# Shaping a nanobody against acylphosphatase

Our target was acylphosphatase: MKAKYKITVKGSVQGVGYRYFCYRKAKEYSVKGYAKNNFNGNVDLVVEGEKGLLSDFINDLKIGPANAYVNSVSVEELEFNNEFLDFTIS

Our starting binder was this nanobody, numbered sequentially along its chain: EVQLVESGGGLVQPGGSLRLSCAASGFTFSDYRMSWVRQAPGKGLEWIGRIRAAGRTNYNPSLKSLVTISRDNSKNTLYLQMNSLRAEDTATYYCARDKFLSDELDYWGQGTTVTVSS

Every structure and binding effect here was computed, and none was measured.

## CDR2 and its neighbouring loops

For the binder replacements R52->T and R56->H, the model predicted greatly impaired binding. Both arginines had formed salt bridges to target D60 and hydrogen bonds to target Y29, and R56 had also paired with target E28. The variant could not be placed reliably, perhaps because shorter, largely neutral side chains served this acidic patch poorly.

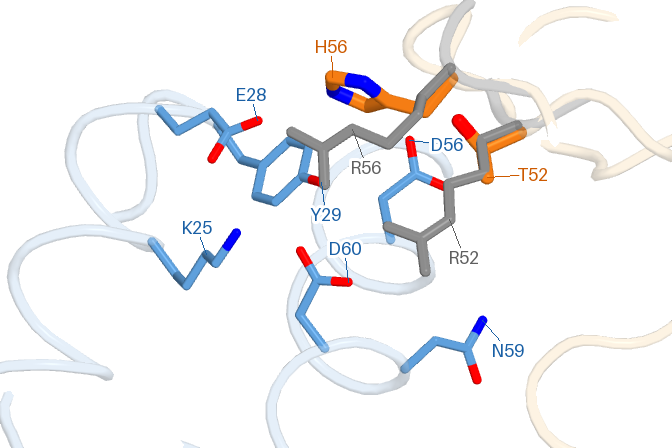
R52->T and R56->H on the earlier pose near target Y29 and D60, with old side chains gray, new ones orange and target residues blue. Each close-up shows one of several predicted models, with close polar atoms joined by dashes; the description keeps to bonds found in a majority of the models.

If the binder underwent R52->Y and A54->S, its complex was expected to form far less readily. Binder A54 had rested against target Y29, with a backbone hydrogen bond to target D56. Serine made that spot more polar while tyrosine removed a charge, but without a dependable structure neither could be blamed.

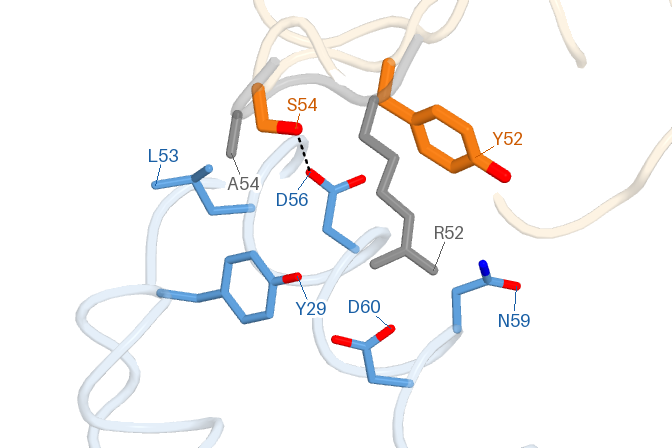
R52->Y and A54->S near target Y29, D56 and D60.

Here was the takeaway for D31->N with F100->S: predicted binding deteriorated sharply. Binder D31 had leaned on target K51, while F100, in CDR3, had nestled against target Y5, K51 and S55. No clear pose emerged, plausibly because serine could not cover the ring's footprint.

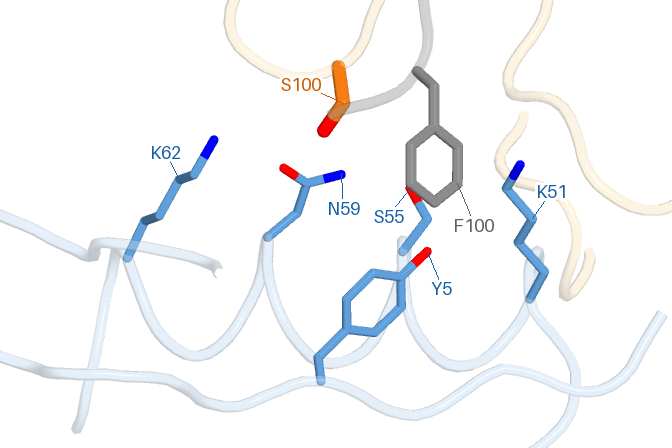
F100->S on the earlier pose near target Y5, K51 and S55.

What R52->Y with E104->Y did to modelled binding was reduce it greatly. Binder E104 had made no lasting contact, so the obvious sacrifice was R52's salt bridge to target D60, though the pose was too uncertain to establish a cause.

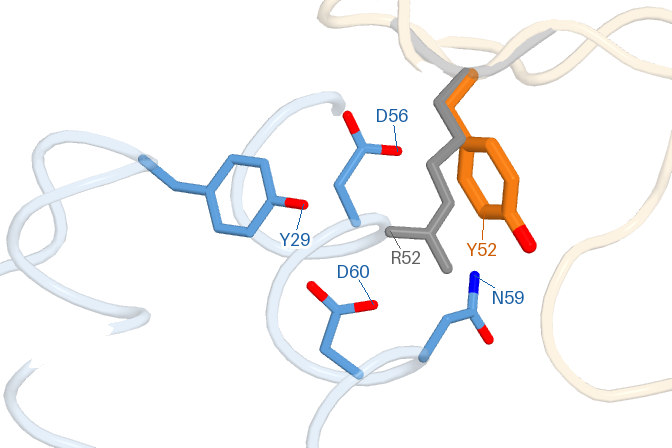
R52->Y on the earlier pose near target Y29, D56 and D60.

With R52->H and F100->E on the binder, predicted affinity fell far below the running best, still our starting design. The variant gave up both the arginine at target D60 and the ring against target Y5, and found no convincing placement. Glutamate was probably a poor substitute for a nonpolar surface.

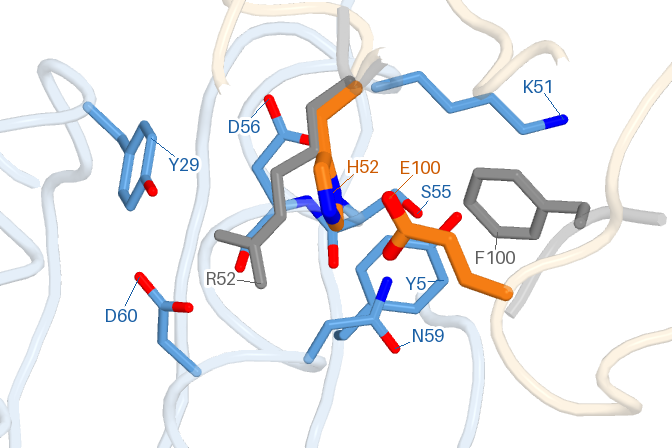
R52->H and F100->E on the earlier pose near target Y5, K51 and D60.

For R52->Y with N58->Y, the model predicted greatly improved binding, and this became the running best. In place of the salt bridge, binder Y52 lay against target D56 and D60 and hydrogen-bonded to D60. Binder Y58 just grazed D60, where asparagine had made no steady contact. Notice that R52->Y had fared badly with other partners: the combination apparently mattered, although so faint a touch hardly explained why.

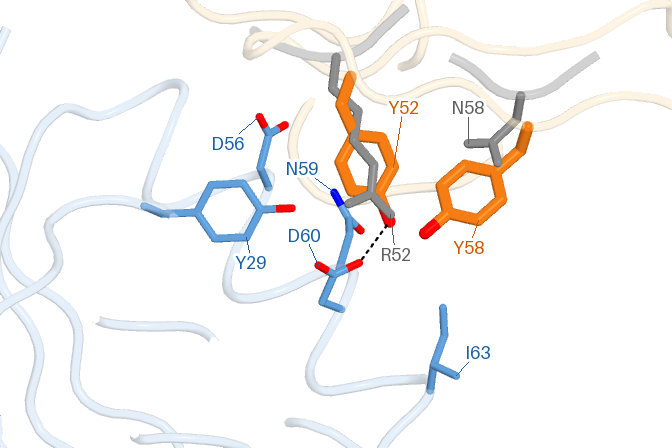
R52->Y and N58->Y near target D56 and D60.

If this new binder underwent D31->Q and R56->S, its complex was expected to form much less readily, and its pose was unresolved. Binder D31 had touched target K51, and R56 had paired with target D60. Losing that salt bridge may have outweighed any relief from repulsion by target K25.

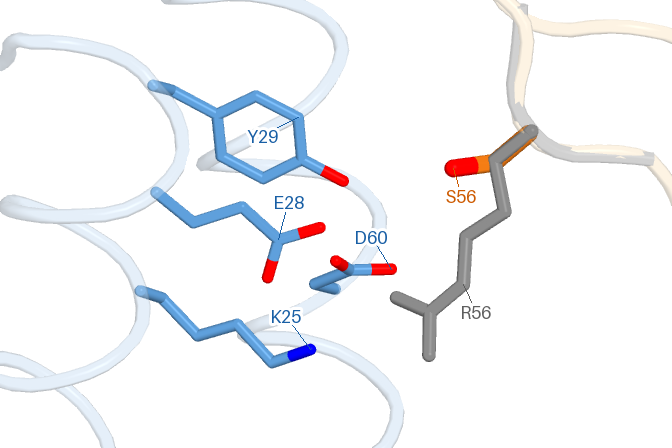
R56->S on the earlier pose near target K25 and D60.

The takeaway for R56->D with Y58->K was that computed binding deteriorated severely. An acid replaced the binder's salt-bridge partner for target D60, presumably inviting repulsion. A lysine at binder position 58, where tyrosine had brushed D60, did not compensate, and no reliable complex emerged.

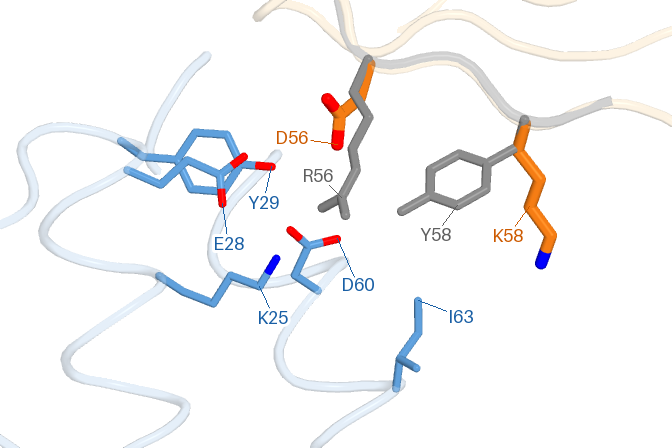
R56->D and Y58->K on the earlier pose near target K25, E28 and D60.

What D31->E with Y52->L did to predicted binding was cut it steeply. Leucine could not supply binder Y52's hydrogen bond to target D60, and glutamate lengthened the side chain beside target K51. With the placement uncertain, either could have been responsible.

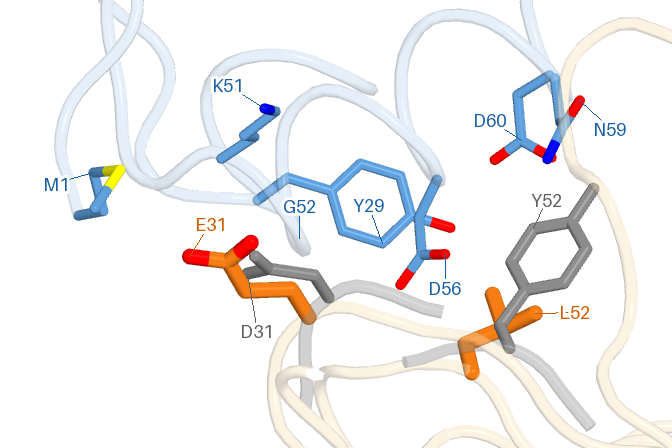
D31->E and Y52->L near target K51, D56 and D60.

## Along the target helix at S55, D56 and N59

With R33->S and A54->F on the binder, predicted affinity roughly matched the running best, which stayed in place. Binder R33 had rested on target N59, whereas serine only skimmed D56 and N59. Binder F54 kept the backbone hydrogen bond to target D56 but traded target Y29 for G52 and L53, and binder Y52 picked up N59. Gains and losses may have cancelled.

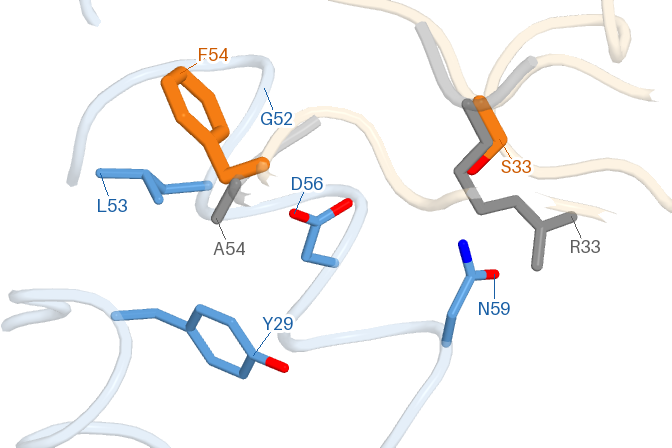
R33->S and A54->F near target G52, L53, D56 and N59.

For R33->Q with D98->N, the model predicted improved binding, and both were carried forward. Where arginine had simply touched target N59, glutamine hydrogen-bonded to target D56 and N59, and binder Y52 also settled against N59. An amide can both donate and accept hydrogen bonds, which seemed to suit this polar stretch. Binder position 98 made no steady contact before or after, but could have helped indirectly.

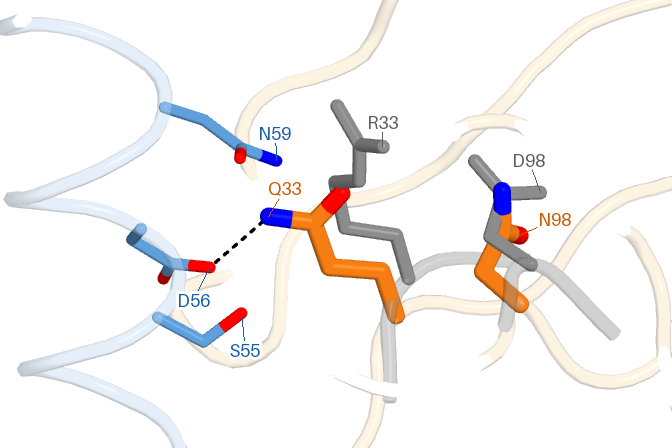
R33->Q and D98->N, with target S55, D56 and N59.

If the binder underwent D31->N, F100->V and L101->F, its complex was expected to form less readily. Binder N31 still touched target K51. Binder F101 kept leucine's contacts with target S55, I58 and V75, adding Y5 and a backbone hydrogen bond to K62. But valine at 100 lost target Y5 and K51 and scarcely reached S55, which probably outweighed those additions.

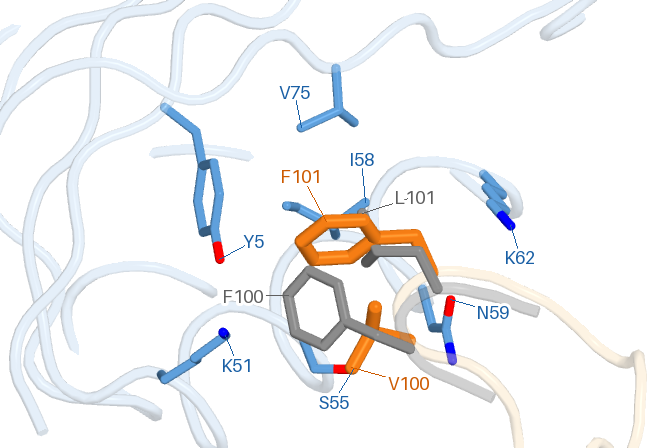
F100->V and L101->F near target Y5, S55, I58 and V75.

Here was the takeaway for Q33->W, A53->S and Y58->N: predicted binding improved, giving a new running best. Binder W33 kept a hydrogen bond to target D56, exchanged the one to N59 for one to S55, and lay across S55 and N59. Binder S53 retained alanine's contacts and added a hydrogen bond to the backbone of target G52, while binder D31 gained one to the backbone of target M1, though close to acidic E50.

Meanwhile, binder position 58 let go of the target, and Y52 lost its contacts with target D56 and N59 and its hydrogen bond to D60. The grip seemed to shift toward CDR1, although no replacement could take sole credit.

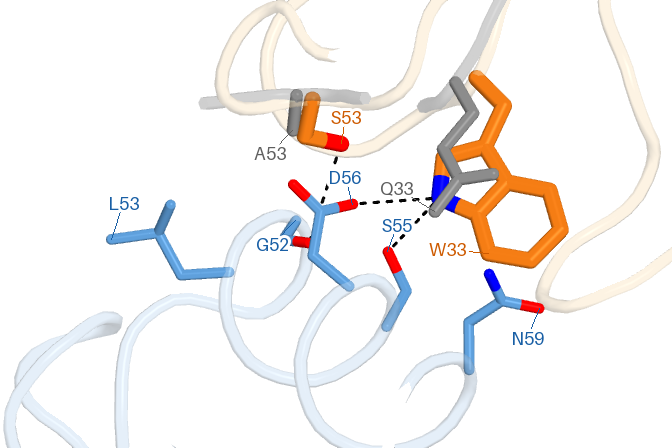
Q33->W and A53->S near target G52, S55, D56 and N59.

## The CDR1 and CDR3 contacts

What W33->Y, R56->D and L101->Y did to modelled binding was reduce it drastically, leaving no trustworthy pose. The variant removed the indole at target S55, reversed the charge facing target D60, and put a larger, more polar group where leucine had met target I58 and V75. Any of these might have hurt.

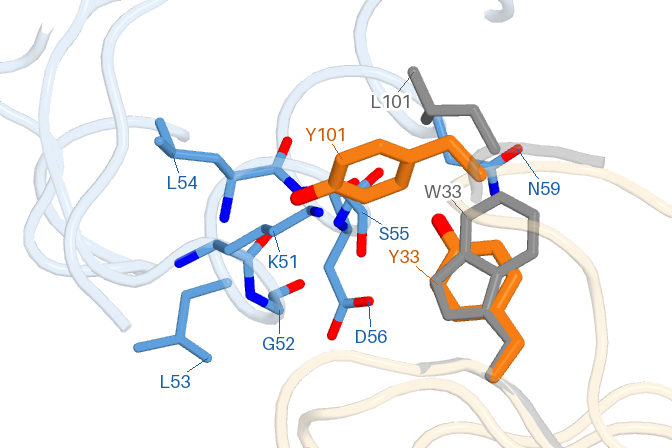
W33->Y and L101->Y on the earlier pose near target S55, D56 and N59.

With D31->E and F100->V on the binder, predicted affinity dropped far below the running best. Binder E31 preserved the contacts with target M1 and K51 and escaped target E50. Valine, however, lost target K51 and only grazed Y5 and S55, and binder W33 lost its hydrogen bond to S55. Again, the missing ring was the likelier culprit.

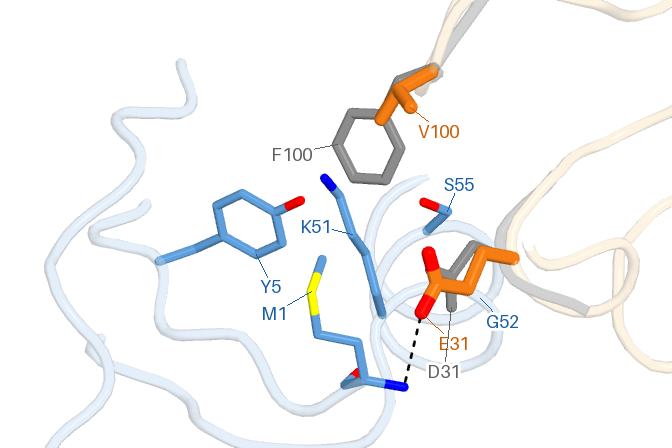
D31->E and F100->V near target M1, Y5, K51 and S55.

For D31->L with Y32->D, the model predicted severely impaired binding. Leucine lost the hydrogen bond to target M1 and the contact with K51, merely brushing M1 and G52. Binder position 32 gave up its light touch on K51. Although binder Y52 regained target N59, L101 slipped off target V75, suggesting that the disturbance spread beyond CDR1.

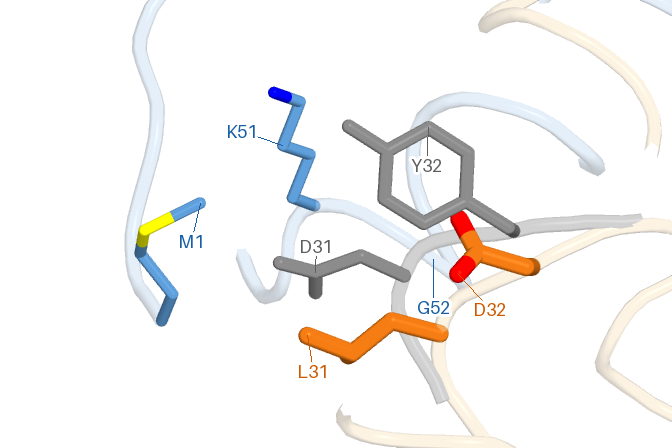
D31->L and Y32->D near target M1, K51 and G52.

If the binder underwent D31->Y, W33->E and A54->I, its complex was expected to form far less readily. Glutamate put an acid where tryptophan had bonded to target D56, while the other replacements added bulk near target K51 and D56. Repulsion and crowding were plausible, but there was no reliable structure to check.

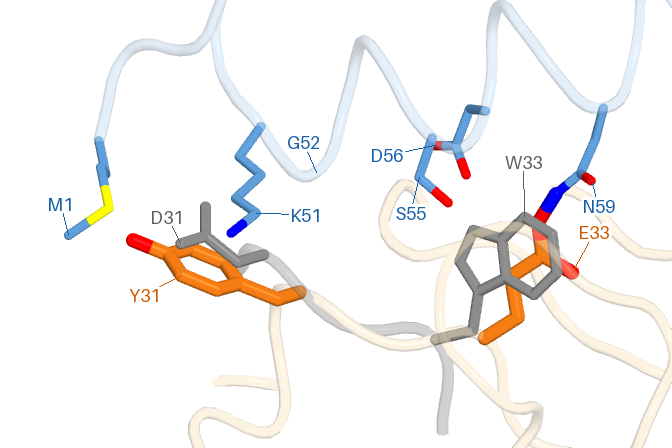
D31->Y and W33->E on the earlier pose near target M1, K51, S55 and D56.

## The interface as a whole

The best design carried R33->W, R52->Y, A53->S and D98->N. It had a confidently modelled interface and was predicted to bind far better than the start.

Its sequence was: EVQLVESGGGLVQPGGSLRLSCAASGFTFSDYWMSWVRQAPGKGLEWIGRIYSAGRTNYNPSLKSLVTISRDNSKNTLYLQMNSLRAEDTATYYCARNKFLSDELDYWGQGTTVTVSS

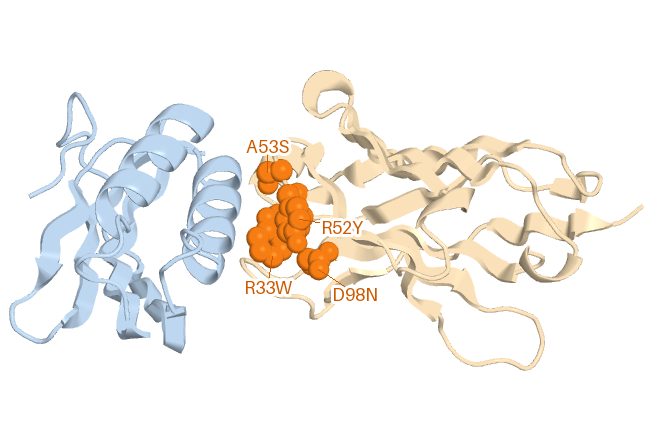
The final complex, with the target pale blue, the binder pale orange and side chains that differ from the start as orange spheres.

So what did this target want? In the binder's CDR3, the predictions favored an aromatic F100 against target Y5, K51 and S55, beside a nonpolar L101 reaching I58 and V75. Along the target helix, they favored hydrogen-bonding partners: binder W33 at S55 and D56, a small polar S53 at G52, and backbone bonds from positions 53 and 54 to D56. At the edges, they favored a polar binder residue 31 at target M1 and K51, and a positive R56 facing target D60. Tyrosine at binder position 52 was favored only in certain company.

The predictions argued against shrinking binder F100, removing the positive charge at 56, or putting acids at 32, 33 or 100. Since replacements always came in groups, each of these preferences remained an inference.